User: The target is ciliary-associated calcium-binding coiled-coil protein 1 isoform X3, from Marmota.

Target sequence: METSLGTTPVGSTPEAEKDTELQEHEKILSSDFLSMDQITDLLKENVDGIQEKMGTFLNFRHLQTCLKEGILLDYYVSGFLWAKGMEFSITQYSKFMTLLDMLLHNLRTLHMSLEDSIKWLGEVMAEIGPTRSQKNEEQNVFNIEQANAIIDYLKISLFQHYRLYEFLFFSTREEIVIGTEQKLL

Starting nanobody, with each chain numbered sequentially: QVQLQESGGGLVQAGGSLRLSCAASGSIFSIIFVGWYRQAPGKEREFVAGIFLAGIKNYADSVKGRFTISRDNDTVYLQMNSLKPEDTAVYYCAALGLDPEDPGELYLYWGQGTQVTVSS

Here is the predicted structure of the unmutated complex.
Amino acid sequence: METSLGTTPVGSTPEAEKDTELQEHEKILSSDFLSMDQITDLLKENVDGIQEKMGTFLNFRHLQTCLKEGILLDYYVSGFLWAKGMEFSITQYSKFMTLLDMLLHNLRTLHMSLEDSIKWLGEVMAEIGPTRSQKNEEQNVFNIEQANAIIDYLKISLFQHYRLYEFLFFSTREEIVIGTEQKLL
Amino acid sequence: QVQLQESGGGLVQAGGSLRLSCAASGSIFSIIFVGWYRQAPGKEREFVAGIFLAGIKNYADSVKGRFTISRDNDTVYLQMNSLKPEDTAVYYCAALGLDPEDPGELYLYWGQGTQVTVSS
């Protein structure tokens, strides 16, 4: 849960493998990467304000000089703006932003491959979307059109660039290339 | 291979405006950042403005409110308003991305620069 800022839900218990998988999916439904207050604050802002407040919420302090902070902020802000264009409810914002954080956690902490990350997303969307014989609308966080749109968005925004995010988390090179390249001008 | 071409520089009176363009030719896999930098004679190159993969923008404090970076497909623009003599410099476009032939490495590509001169 290293990619979760501010809180780590206490939801893991020593249980059978199947119970662990169900608890992980339930943890997505029951945890918040951004609080309802934080989402409400973001919704009051224009694009520049969203960028500024999101950076504050994520404790990004070196945005002008740290490429990693810039790329991560770009990932979260763009997801929030996309969700705003989809006119998600407050609850849907919360679950979507938590999904975005968990995808980075799976990569950073669990070293999840691109193929496994795509499979994991499909399984999660089957659990929190319009799947199953569930008839209760409140338990279906996203309808089928929204679930497909989320998958399509992540194909473009994350999966097409998965090697970038692998580089950001696993490269030993933290140098700003521009500093080295100044001698090449 | 990859080439960046700046345009739009020139001579302008203080208080005036210019619009710089940076166009890329060739292939870069996953352009993650495009930035404008400037260097005045005898000074170090400094960051001006940048735009990230999905469109988040950063500005140096000295240009906030006066300069606007934007992107339209493969071209990045820098709209420079309320220009001051202190803005006189060679402006460089830089792109950071993964090369299709070596996607495990980030590469920084530079343009040739375009002169901006702001007279009093």

All structures and binding effects are computed predictions, not measurements.

What do the binder substitutions L53Q and L106W do in the first trial?

Reply: They are predicted to weaken binding, so the starting design remains the reference. There, binder L53 lies against target H161 and hydrogen-bonds through its backbone to target D74, while binder L106 rests on target F167. The variant cannot be placed reliably, so its contacts offer no explanation.

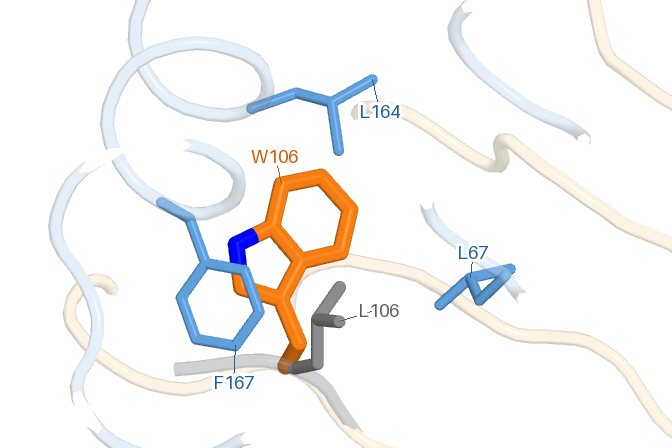
L106W, with the variant overlaid on the reference pose, showing the old side chain in gray, the new one in orange and target L67, L164 and F167 in blue. Dashes in these pictures mark polar contacts in a single prediction; the text follows the consensus of the predictions, so the two can differ.

User: What about L53N alone?

Reply: It ranks lower. The binder shifts, and N53 only grazes target D74 and H161. The shorter, polar asparagine probably cannot replace leucine's nonpolar packing.

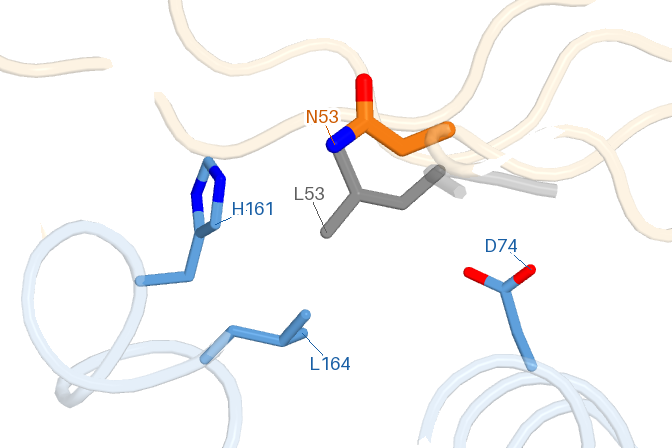
L53N beside target D74, H161 and L164.

User: How does F52H fare?

Reply: It brings a large predicted loss. Binder F52 covers target G70, I71 and D74, whereas the variant's position is uncertain. This stretch of helix may need a broad hydrophobic ring, which the smaller, more polar histidine does not supply.

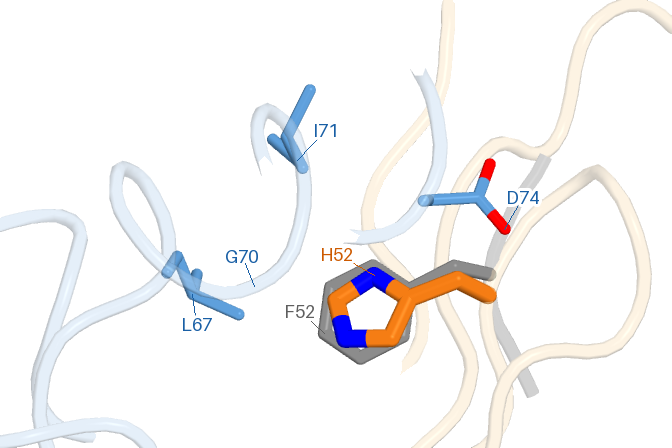
F52H with target L67, G70, I71 and D74.

User: And Y59H with L98K?

Reply: Predicted affinity decreases sharply. In the reference, the backbone of binder Y59 hydrogen-bonds to target Q64, and binder L98 brushes target R163 and L164. No dependable pose emerges for the variant. Lysine near target R163 could cause charge repulsion, but the trial does not separate the two substitutions.

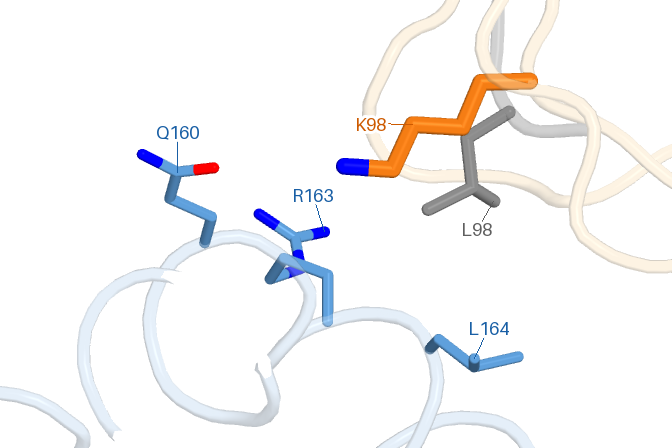
L98K near target Q160, R163 and L164.

User: What does G55A do?

Reply: Predicted binding is essentially unchanged, and the reference keeps glycine. Both residues hydrogen-bond to target D74 through the backbone, so the added methyl group seems tolerated without contributing anything.

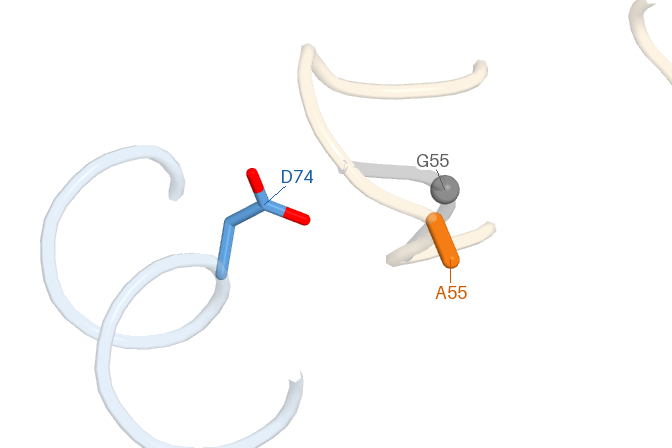
G55A next to target D74.

User: What happens with L53F and N58K?

Reply: The pair is predicted to impair binding. The pose moves, and binder F53 still meets target H161 but loses the backbone hydrogen bond to target D74. Binder K58 keeps asparagine's hydrogen bond to the backbone of target L63 and adds packing there. The bulkier ring may fit poorly at 53, though its effect is not isolated.

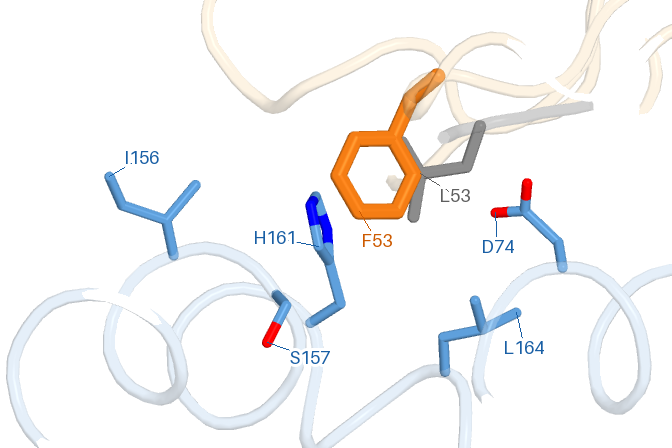
L53F among target D74, I156, S157, H161 and L164.

User: How about G104I, in CDR3?

Reply: It ranks about level with the reference and is not kept. Although the binder repositions, isoleucine only skims target F167, just as glycine does.

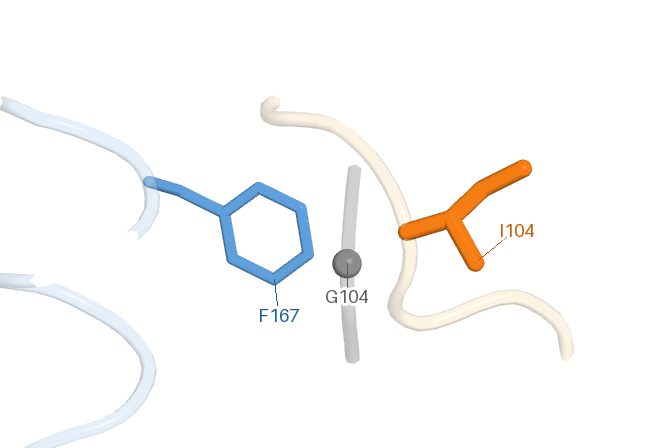
G104I alongside target F167.

User: What comes of N58L with Y59D?

Reply: Predicted affinity holds roughly steady, so neither is carried forward. Binder position 58 trades its hydrogen bond to the backbone of target L63 for packing against that residue, and position 59 loses its backbone bond to target Q64. Elsewhere, binder F52 gains contact with target I178, and binder L106 with target I176. These gains and losses may cancel.

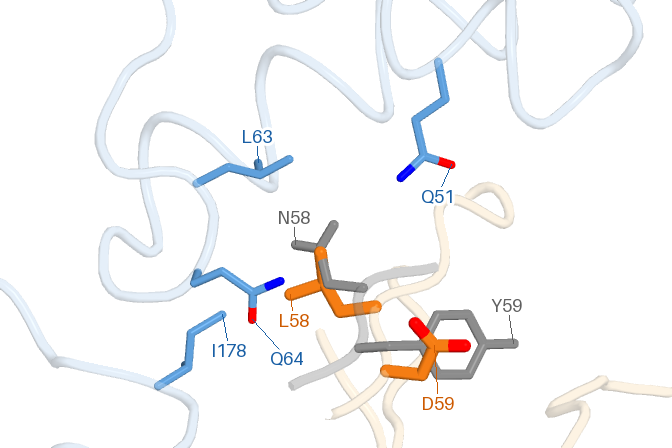
N58L and Y59D with target Q51, L63, Q64 and I178.

User: And S30E together with F52L?

Reply: This variant ranks lower. In the reference, binder S30 hydrogen-bonds to target H161, and binder F52 sits on target G70, I71 and D74. The new contacts cannot be modelled with confidence. Losing the ring may hurt, consistent with F52H, but the glutamate could also be responsible.

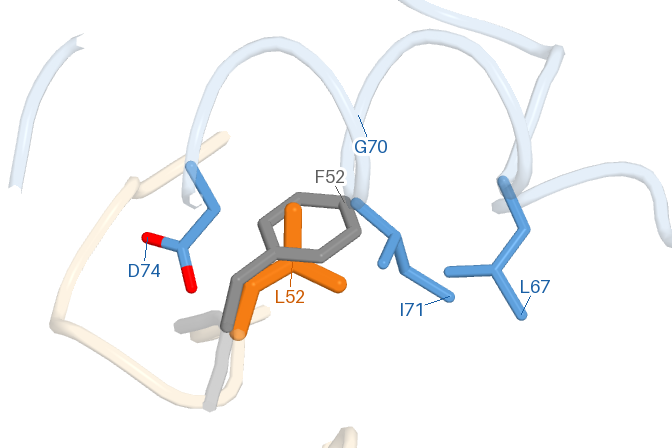
F52L beside target L67, G70, I71 and D74.

User: What does A54L do?

Reply: It is predicted to strengthen binding greatly, and the variant becomes the reference. Binder A54 offers only a backbone hydrogen bond to target D74. Leucine keeps it, adds another to target S78, and nestles against target D74, S78 and S157. Binder I56 also picks up target L73, and binder L106 reaches target I176. The larger side chain probably fills space between two target helices that alanine leaves empty. Even polar residues can provide a useful packing surface.

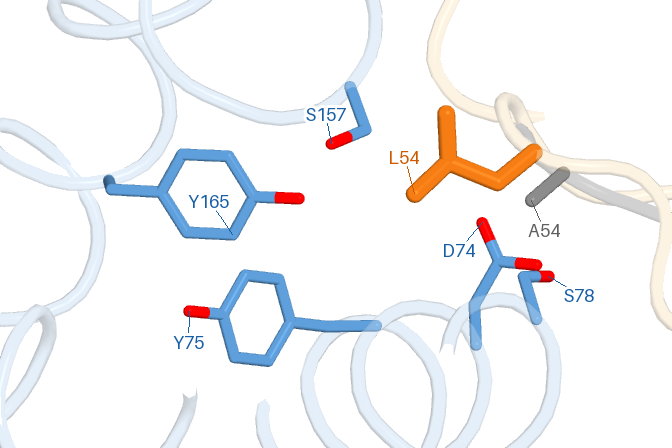
A54L among target D74, Y75, S78, S157 and Y165.

User: On that background, what about I56L and N58I?

Reply: They give a predicted gain, and both enter the reference. Like isoleucine, binder L56 contacts target Q51, L73, D74 and V77 and makes a backbone bond to D74. Binder N58, which in the A54L design only brushes target Q51, gives way to an isoleucine resting on target L63. Binder I32 also gains contact with target L67, and binder Y59 regains its backbone bond to target Q64. Added hydrophobic contact is a plausible cause, but neither substitution can be credited alone.

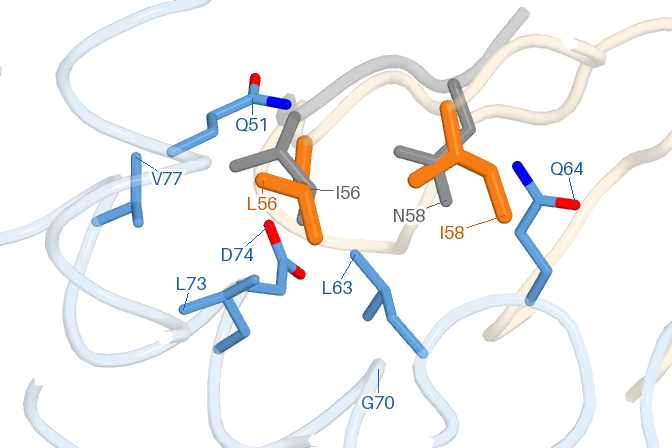
I56L and N58I with target Q51, L63, Q64, G70, L73, D74 and V77.

User: How does L56W compare?

Reply: It is predicted to impair binding severely, so leucine stays. Tryptophan keeps the backbone bond to target D74 and reaches target L63 and G70, but leaves V77. Binder K57 loses its backbone bond to target Q51, binder I58 loses target L63, and binder I32 switches from target L67 to I71. The large ring seems to make its contacts at its neighbours' expense.

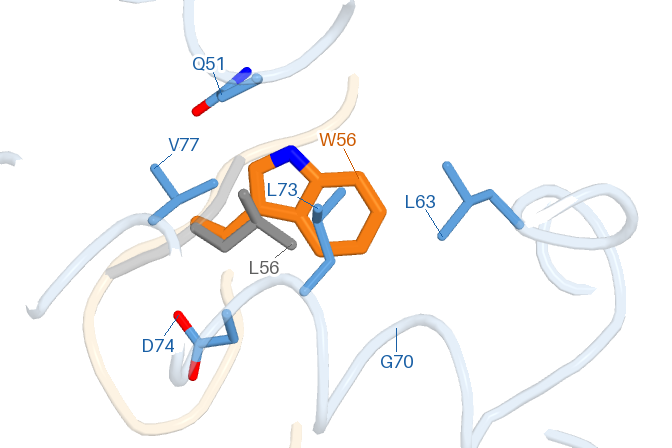
L56W among target Q51, L63, G70, L73, D74 and V77.

User: What is the effect of I32A, in CDR1?

Reply: Predicted affinity increases, making this the new reference. Alanine keeps contact with target L164 and gives up target L67. Binder S30 now hydrogen-bonds to target H161 and lies against both H161 and L164. Binder Y59 loses its bond to target Q64, and binder L98 its contact with target F167. A smaller side chain may let CDR1 settle closer, outweighing those losses.

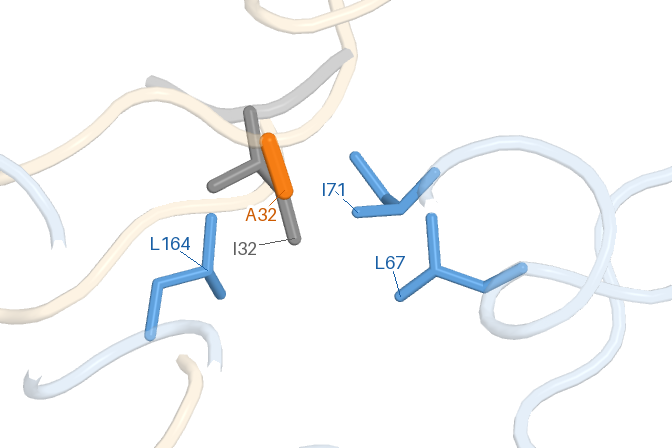
I32A near target L67, I71 and L164.

User: And L53K?

Reply: It is predicted to weaken binding and is not kept. Lysine retains the backbone bond to target D74 and packing with target H161 and L164, and adds a hydrogen bond to the backbone of target S157. However, it loses target Y165, binder S30 stops packing against target H161 and L164, and binder F52 loses target L67. The new bond probably cannot repay the lost packing and the cost of placing a charge in a partly hydrophobic site.

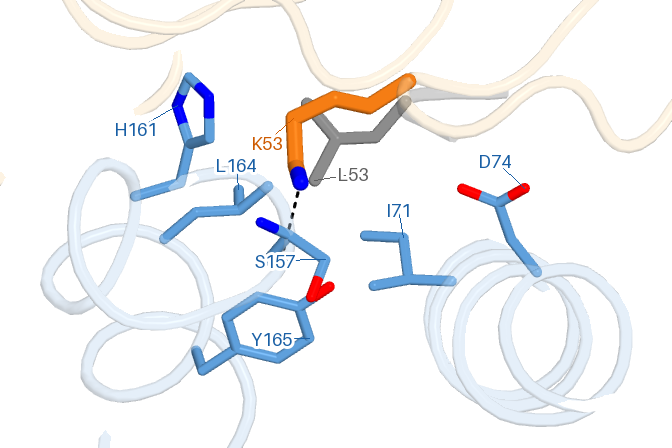
L53K with target I71, D74, S157, H161, L164 and Y165.

User: What about F52E with L54Y?

Reply: The pair ranks far lower, leaving the reference unchanged. Binder E52 keeps target G70 and D74 but loses the hydrophobic L67, I71 and I178. Binder Y54 packs much as leucine does and gains hydrogen bonds to target H161 and the backbone of target I156 and S157, while losing the bond to target S78.

The pose also changes: binder F33 moves from target I178 to L67, binder F47 and I58 meet target Q64, and binder S30 loses its packing. Putting a charge on a hydrophobic patch beside the acidic target D74 is a likely cost, though tyrosine may share the blame.

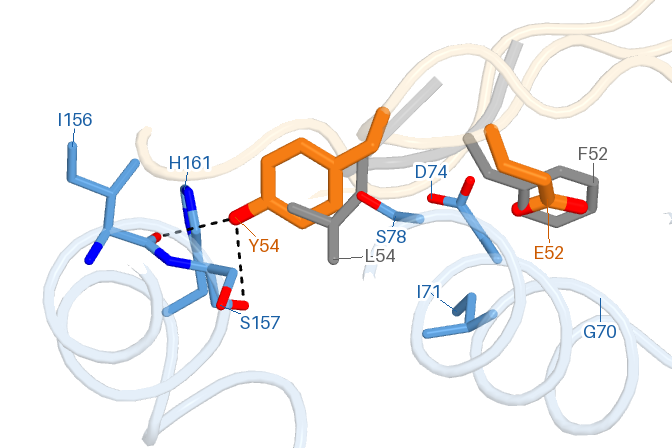
L54Y and F52E among target G70, I71, D74, S78, I156, S157 and H161.

User: Which design ranks highest overall?

Reply: The one carrying I32A, A54L, I56L and N58I. It shows a large predicted gain over the start, and its interface is modelled with confidence.

Its sequence: QVQLQESGGGLVQAGGSLRLSCAASGSIFSIAFVGWYRQAPGKEREFVAGIFLLGLKIYADSVKGRFTISRDNDTVYLQMNSLKPEDTAVYYCAALGLDPEDPGELYLYWGQGTQVTVSS

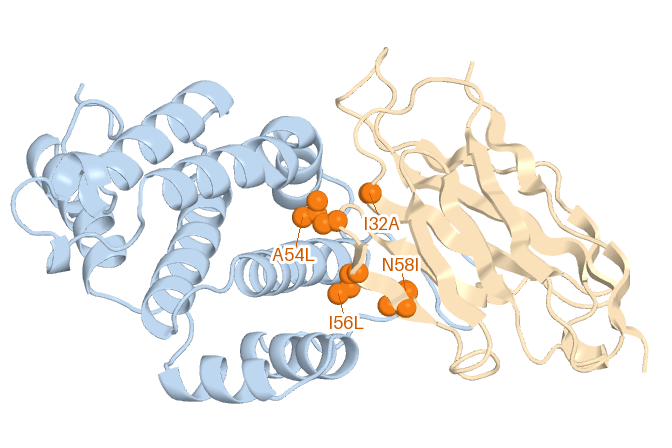
The whole final complex, with the target pale blue, the binder pale orange and the side chains that differ from the start as orange spheres.

User: What does this target want from a binder?

Reply: The predictions favor an interface centred on CDR2, with the backbone of binder residues 53 to 56 hydrogen-bonding to target D74 and hydrophobic side chains packed around it. They favor phenylalanine at 52 against target L67, G70, I71 and I178, and leucine at 53 against target H161, L164 and Y165. Leucine at 54, reaching target S78 and S157, gives the clearest gain. Leucine at 56 and isoleucine at 58 are favored as a pair.

In CDR1, a small residue at 32 is preferred, apparently helping binder S30 meet target H161. Further hydrophobic contacts surround this core, including binder F33 with target I178, binder L106 with target F167, and binder L96 and L108 with target L185.

The predictions argue against polar or charged residues at 52 and 53, and against tryptophan's bulk at 56. Y59H with L98K is also disfavored. Here, extra hydrogen bonds do not rescue variants that give up hydrophobic packing.